# Fitting a nanobody to an anti-sigma factor antagonist

An asparagine on a helix, flanked by serines, leucines and an arginine, marked the binding site on this anti-sigma factor antagonist from Brumimicrobium. Every structure and effect described here came from computational prediction and scoring of the interface, not from experiment.

Target sequence: MSFSTQLEIQSSICILFFSGTILTKEKVDETLAIVDHELENGQKKFIIDLKELKQINSSGLNLILRIFTHIRNKGGELFLINANKTVSELFKISKLNTVFNISADKQAAINQLNAPEA

Starting nanobody: DVQLVESGGGLVHPGGSLRLSCAASGRTDSIFAVGWFRQAPGKDREFVAAIWWNIGLGYYADSVQGRFTISRDNDKNSVYLQMNSLKPEDTAVYYCAAEVRPGDLEDLDEYDYWGRGTQVTVSS

The predicted pose of the binder on its target:
Amino acid sequence: MSFSTQLEIQSSICILFFSGTILTKEKVDETLAIVDHELENGQKKFIIDLKELKQINSSGLNLILRIFTHIRNKGGELFLINANKTVSELFKISKLNTVFNISADKQAAINQLNAPEA
Amino acid sequence: DVQLVESGGGLVHPGGSLRLSCAASGRTDSIFAVGWFRQAPGKDREFVAAIWWNIGLGYYADSVQGRFTISRDNDKNSVYLQMNSLKPEDTAVYYCAAEVRPGDLEDLDEYDYWGRGTQVTVSS
């Protein structure tokens, strides 16, 4: 199954729906272009929905890191939601769970993204 | 701080193999990832491969995928780059680098500590 990303904007939050497994350079570039376009338009709040990913490889992990880096450099914030047990355990072992905001569900992520900055 | 020392460079014929080593010392418990970058004469430094320190998972540039293998020796804090099927375009100074805070593995600006480099020359 080829990798794909779908964008949905809800209440000034950009939600990226990941699906598939095979990640090519063209698909990486397409996904980053989506994120960078929204960042240039002033969007600061992002969610990656991992519901349709059964597993993730090194290319997928680094795509998430690249998205995180681009968002962080523009002062934005990124949440990951709906990771299955396998993907969640990989985040923990790799220490990515210490960097990414990982939420149990979409509404929890939205609430955190809309919370005032302390 | 983390200190990195590369070794294993040399001269090899096309189609040959070399194994580079990167010995890490100092605060190695802070390492998130180790990467290899290379710089050919007159060109910018470019990403070759990286390994997530804790899980030993390798990540590769397209140009080396299937020819190079990155690995880590858990007991010795060393990272290795096995380079097979070498081509003249692989000729470069190879640098080992460490990332202590998570970020894009391909982005050289995300790497905090760098080695001095080791020369690899692939020539007839």

Numbering runs sequentially along each chain, not by an antibody scheme. The target's asparagine, Asn62, accepted or donated hydrogen bonds with the nanobody's CDR2 and CDR3. All mutations were in the nanobody, and each variant was built on and compared with the running best, initially the starting design.

## 1. Tyr59Asp

Tyr59 in CDR2 lay against target Ser58, Ser59 and Asn62, hydrogen-bonding to the last. The predicted effect was negative. Aspartate kept the hydrogen bond but lost the packing, and new contacts elsewhere did not compensate, suggesting that the ring's surface mattered.

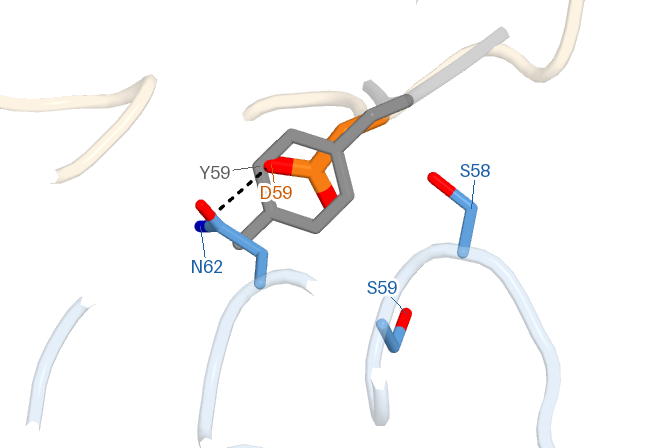
Tyr59Asp beside target Ser58, Ser59 and Asn62, with the old side chain gray, the new one orange and target residues blue. The close-ups each come from a single predicted structure, whose polar contacts are dashed; the text counts only contacts that most of the models share.

## 2. Asn54Tyr and Tyr59Ser

Asn54 in CDR2 touched target Lys95, while Tyr59 covered the serines and Asn62. The pair was predicted to be strongly deleterious. No reliable complex emerged; losing the ring at 59 may have contributed, but added bulk at 54 could have too.

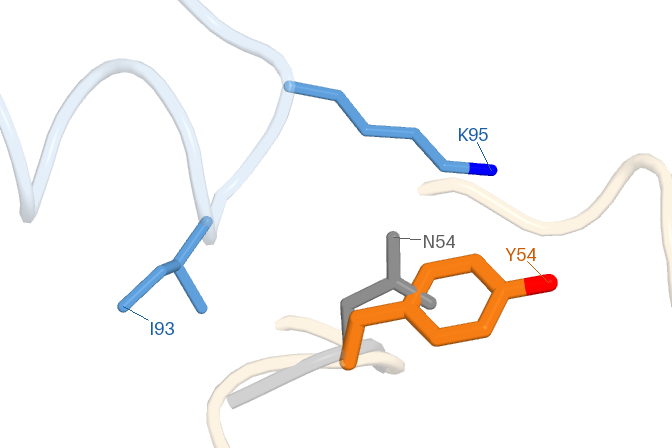
Asn54Tyr, overlaid on the earlier pose, near target Ile93 and Lys95.

## 3. Phe32Leu and Trp52Tyr

Phe32 in CDR1 contacted target Leu65 and Leu96, and Trp52 in CDR2 met Ser58, Leu61 and Leu65. This variant was inferior by the score. Tyr52 retained those partners and hydrogen-bonded to the Asn62 backbone, but Leu32 traded both leucines for Lys95. Nanobody Glu106 also lost its salt bridge to target Arg66. Poorer coverage of the leucines was one plausible cause.

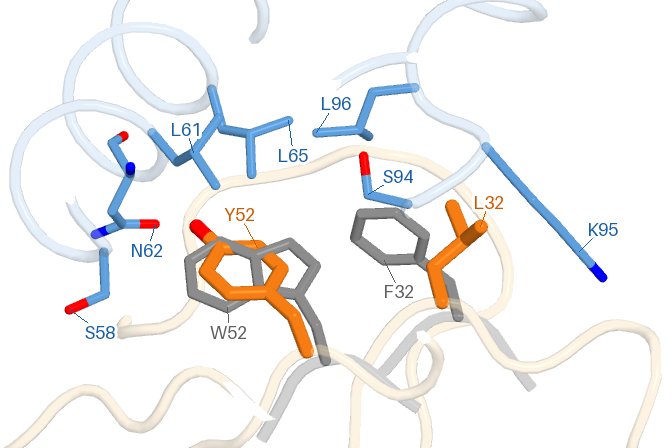
Trp52Tyr and Phe32Leu among target Leu61, Asn62, Leu65, Lys95 and Leu96.

## 4. Asp104Arg

Asp104 in CDR3 formed a salt bridge with target Arg66 and hydrogen-bonded to Asn62 and, through its backbone, Thr69. The mutation was predicted to weaken binding sharply. The model could not place the nanobody with confidence, probably because a positive charge now faced Arg66.

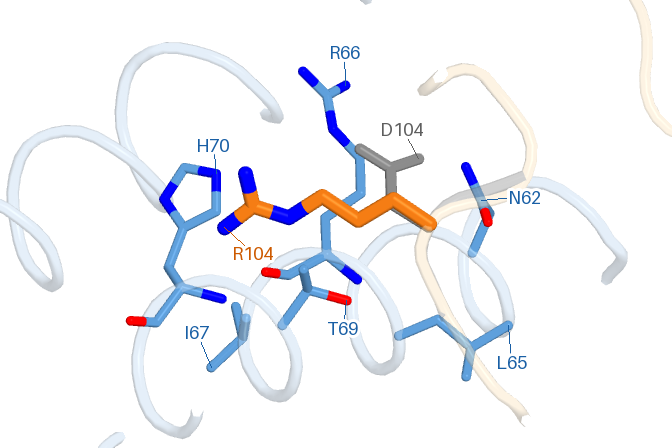
Asp104Arg, overlaid on the earlier pose, near target Asn62, Arg66 and Thr69.

## 5. Leu57Pro and Leu105Asn

Leu57 in CDR2 rested on target Ser58, and Leu105 in CDR3 met Asn62 through packing and a backbone hydrogen bond. The predicted effect was strongly negative, with no dependable pose. Proline could have distorted CDR2, or asparagine could have removed useful nonpolar bulk.

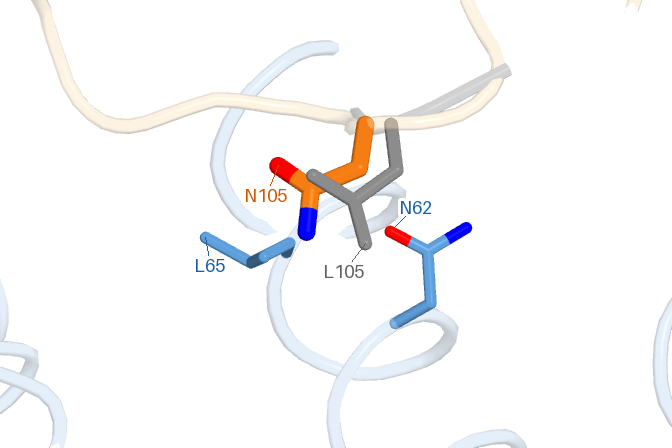
Leu105Asn, overlaid on the earlier pose, beside target Asn62 and Leu65.

## 6. Trp52Phe

Trp52 spanned target Ser58, Leu61 and Leu65. Changing it alone was predicted to be beneficial, and this became the running best. Phenylalanine kept the same partners, while nearby Asn54 gained contact with target Ile93. The smaller ring may have let CDR2 settle more closely.

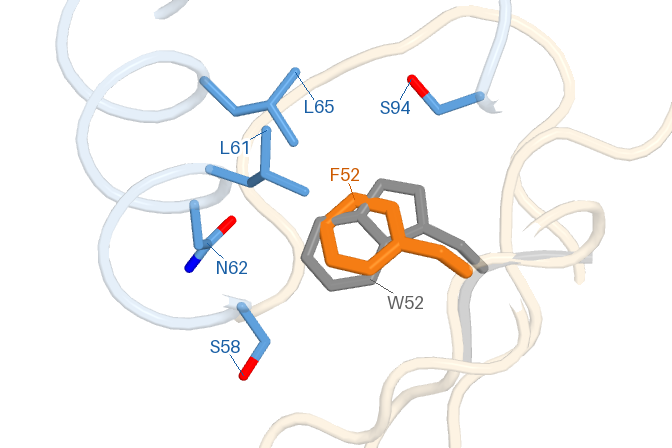
Trp52Phe against target Ser58, Leu61 and Leu65.

## 7. Ile55Pro and Glu106Asn

In the running best, Ile55 in CDR2 touched target Leu90, Ile93 and Ser94, while Glu106 in CDR3 only grazed Asn62 and Arg66. The variant was superior by the score, and both mutations were carried forward.

Pro55 stayed against Leu90 and Ile93, and Asn106 hydrogen-bonded to Asn62. Nanobody Asp29, Asn54 and Asp104 lost hydrogen bonds to target Lys95, Ile93 and Asn62, respectively. A stiffer CDR2 or a better-placed polar group might have outweighed those losses.

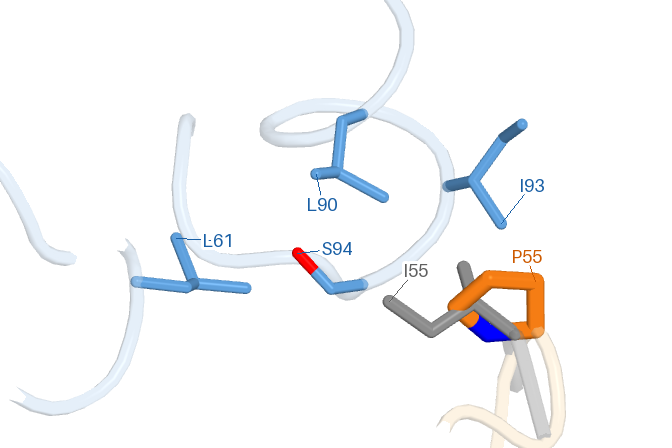
Ile55Pro near target Leu90, Ile93 and Ser94.

## 8. Leu108Pro

Leu108 in CDR3 had no stable contact with the target. The mutation was predicted to be neutral and was not kept. Proline made no contact either, and although nanobody Arg101 no longer lay near the like-charged target Arg72, this brought no evident benefit.

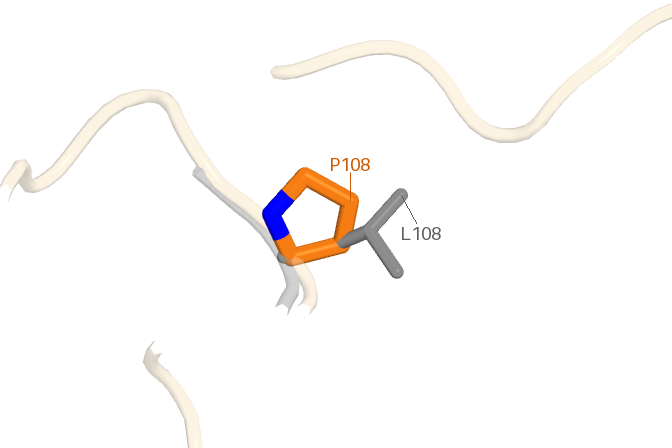
Leu108Pro, with no target residue close enough to draw.

## 9. Tyr59Phe and Pro102Ser

Tyr59 hydrogen-bonded to target Asn62, and Pro102 in CDR3 nestled against Leu96 and Val99. Together the mutations were predicted to be highly deleterious. The docking became uncertain, possibly through loss of the tyrosine hydroxyl, the proline's rigid nonpolar ring, or both.

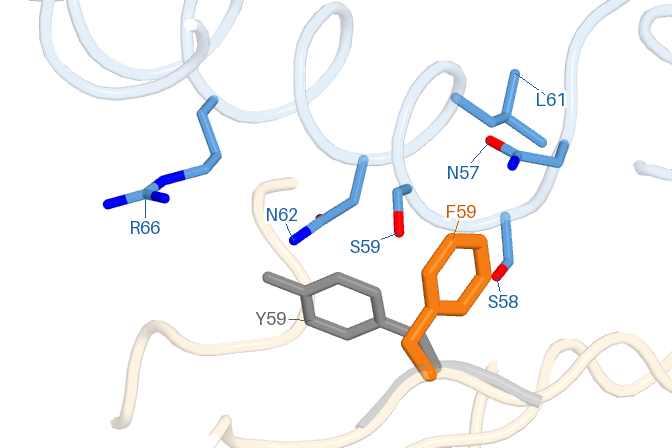
Tyr59Phe, overlaid on the earlier pose, near target Ser58, Ser59 and Asn62.

## 10. Leu105Gly

Leu105 leaned on target Asn62 and bonded to it through the backbone. Removing its side chain was predicted to weaken binding greatly, leaving no trustworthy pose. Glycine can still make backbone hydrogen bonds, so the leucine probably supplied packing or held the loop in shape.

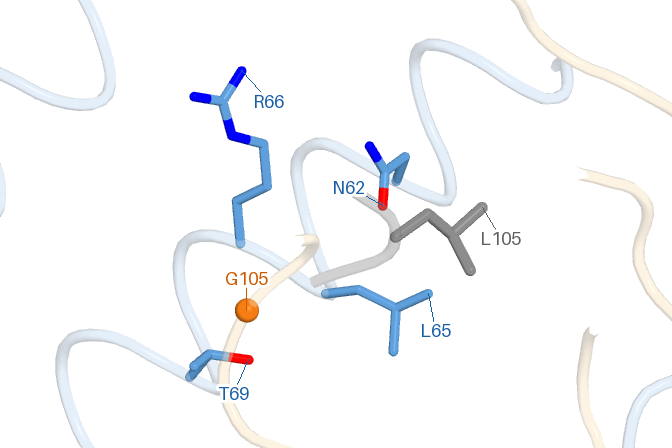
Leu105Gly, overlaid on the earlier pose, near target Asn62, Leu65 and Arg66.

## 11. Leu57Ala

Leu57 touched only target Ser58. The predicted effect of shortening it was strongly negative, and no convincing complex formed. That modest contact hardly explained the loss; the leucine may also have supported CDR2.

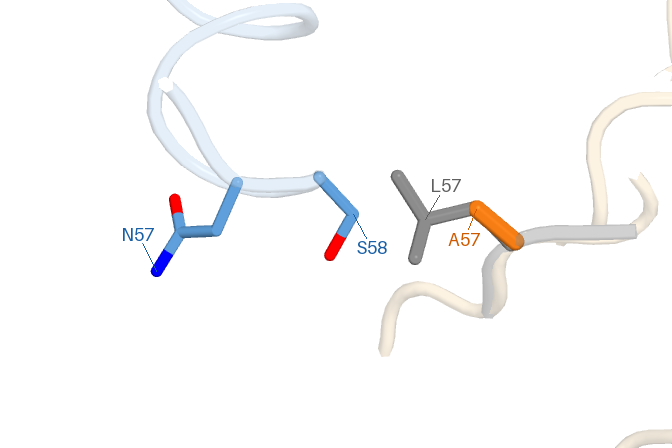
Leu57Ala, overlaid on the earlier pose, beside target Asn57 and Ser58.

## 12. Asp104Leu and Asn106Asp

Asp104 engaged target Arg66 and Thr69, while Asn106 hydrogen-bonded to Asn62. This combination was far inferior by the score. Leu104 touched Leu65 and Arg66, and Asp106 took over the salt bridge, but the hydrogen bonds to Thr69 and Asn62 disappeared. Nanobody Phe32 and Phe52 also lost target Leu65. Relocating the charge apparently could not preserve the surrounding fit.

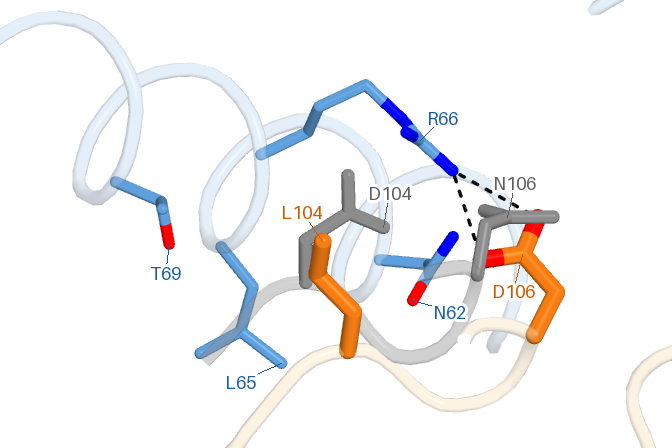
Asp104Leu and Asn106Asp near target Asn62, Leu65, Arg66 and Thr69.

## 13. Asp29Asn and Phe32Trp

In CDR1, Asp29 had no persistent partner, and Phe32 lay on target Leu65 and Leu96. The pair was predicted to be markedly deleterious. The nanobody shifted, leaving Trp32 just brushing Asn62 and Asn29 without a partner. Tryptophan may have been too large for the space by the leucines.

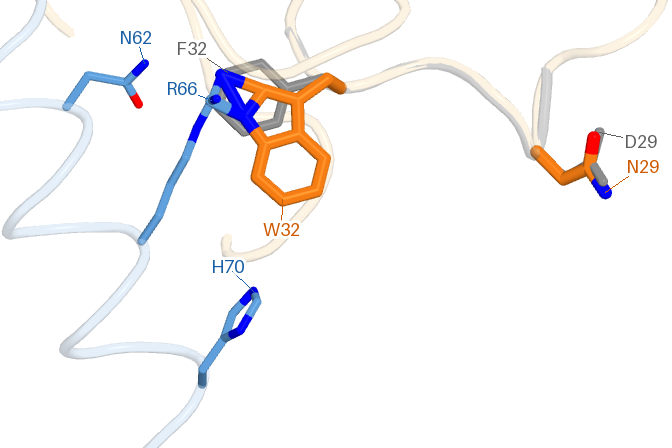
Phe32Trp and Asp29Asn near target Asn62, Arg66 and His70, with the old binder overlaid on the new pose.

## 14. Asp29Glu and Leu105Gly

Asp29 made no steady contact, whereas Leu105 sat against target Asn62. The predicted effect was strongly negative, with no reliable placement. Leu105Gly had done the same alone, so it was probably sufficient here.

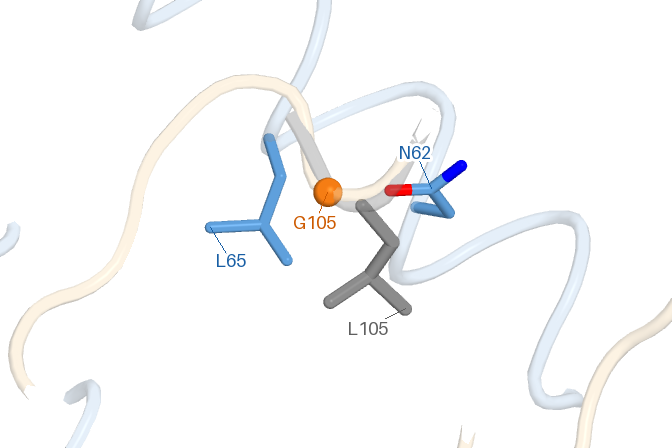
Leu105Gly, overlaid on the earlier pose, beside target Asn62 and Leu65.

## 15. Asn54Asp and Glu99Gln

Asn54 touched target Ile93, and Glu99 in CDR3 had no regular target partner. The pair was predicted to strengthen binding and became the running best. Asp54 only skimmed Ile93 and Ser94, and Gln99 made no stable contact. Nanobody Arg101 no longer sat near target Arg72, but that had also happened in the neutral variant 8, so the contacts left the gain unexplained.

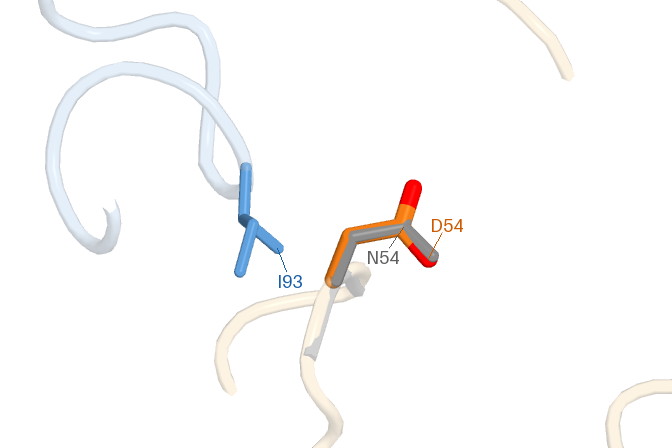
Asn54Asp beside target Ile93.

## 16. Phe52Tyr and Tyr59Val

Phe52 contacted target Ser58, Leu61 and Leu65, and Tyr59 covered Ser58, Ser59 and Asn62. By the score, the variant was greatly inferior. Tyr52 kept only Leu61, and Val59 lost Ser59. Both Val59 and Leu105 lacked their positions' former hydrogen bonds to Asn62. A new salt bridge from Asp54 to target Lys95 apparently could not offset the looser center.

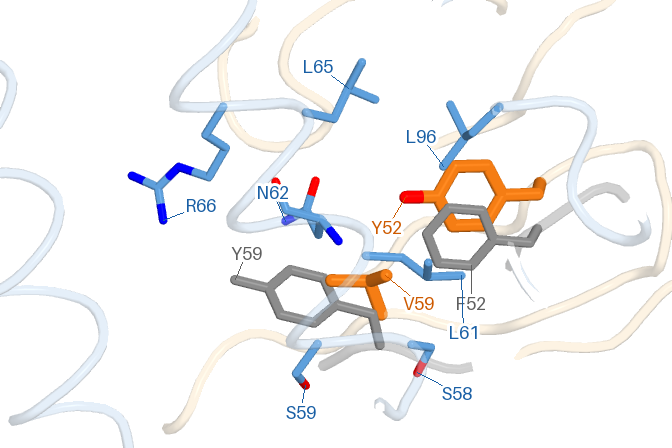
Phe52Tyr and Tyr59Val among target Ser58, Ser59, Leu61, Asn62 and Leu65.

## 17. Phe32Leu and Leu105Asn

Phe32 covered target Leu65 and Leu96, and Leu105 met Asn62. The mutations were predicted to weaken binding severely, and the pose was unresolved. Each had appeared in an inferior pair before, and either could have cost nonpolar packing.

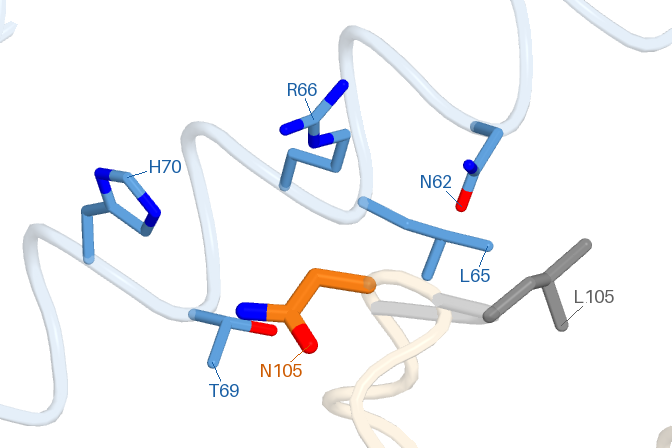
Leu105Asn, overlaid on the earlier pose, near target Asn62, Leu65 and Arg66.

## 18. Tyr59Asp and Gly103Gln

Tyr59 lay across target Ser58, Ser59 and Asn62, while Gly103 in CDR3 lightly touched Asn62, Leu65 and Thr69. The predicted effect was negative. Asp59 hydrogen-bonded to Ser59 and Asn62, Gln103 to Thr69 and Arg72, and Asp104 to His70. As in variant 1, polar contacts seemingly could not replace the tyrosine ring.

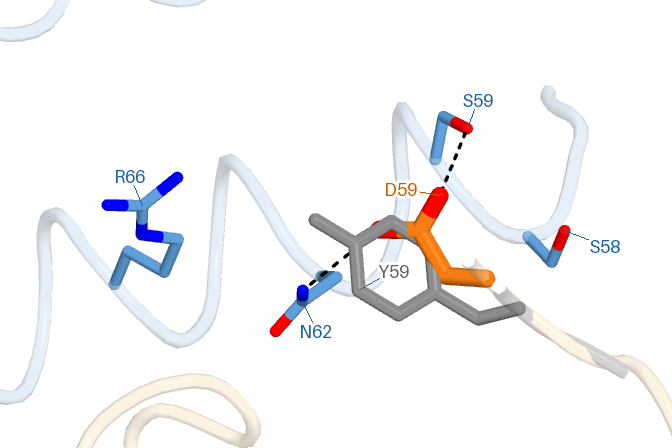
Tyr59Asp near target Ser58, Ser59 and Asn62.

## What this target wanted

Variant 15 was the best overall, carrying Trp52Phe, Asn54Asp, Ile55Pro, Glu99Gln and Glu106Asn. It was far superior to the start by the score, with a confidently predicted interface.

Final nanobody: DVQLVESGGGLVHPGGSLRLSCAASGRTDSIFAVGWFRQAPGKDREFVAAIFWDPGLGYYADSVQGRFTISRDNDKNSVYLQMNSLKPEDTAVYYCAAQVRPGDLNDLDEYDYWGRGTQVTVSS

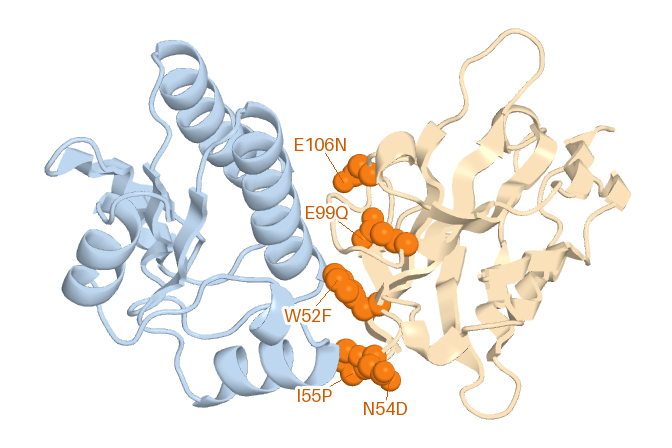
The final complex, with the target pale blue, the nanobody pale orange and mutated side chains as orange spheres.

The predictions favored nonpolar rings over the target's hydrophobic patch: Phe52 on Leu61 and Leu65, Phe32 on Leu65 and Leu96, Pro55 on Leu90 and Ile93, and Pro102 on Leu96 and Val99. Of these positions, only 52 was changed alone, and there phenylalanine beat tryptophan.

Around target Asn62, they favored hydrogen bonds supported by packing, from Tyr59 and Leu105, with Asn106 alongside. Nanobody Leu57 and the Gly58 backbone held target Ser58. Acidic side chains suited the target's arginines, with Asp104 facing Arg66 and the unmutated Glu110 facing Arg72.

The predictions argued against a positive charge at nanobody position 104, trimming Leu57 or Leu105, and exchanging Tyr59 for a small side chain, even one that could still hydrogen-bond.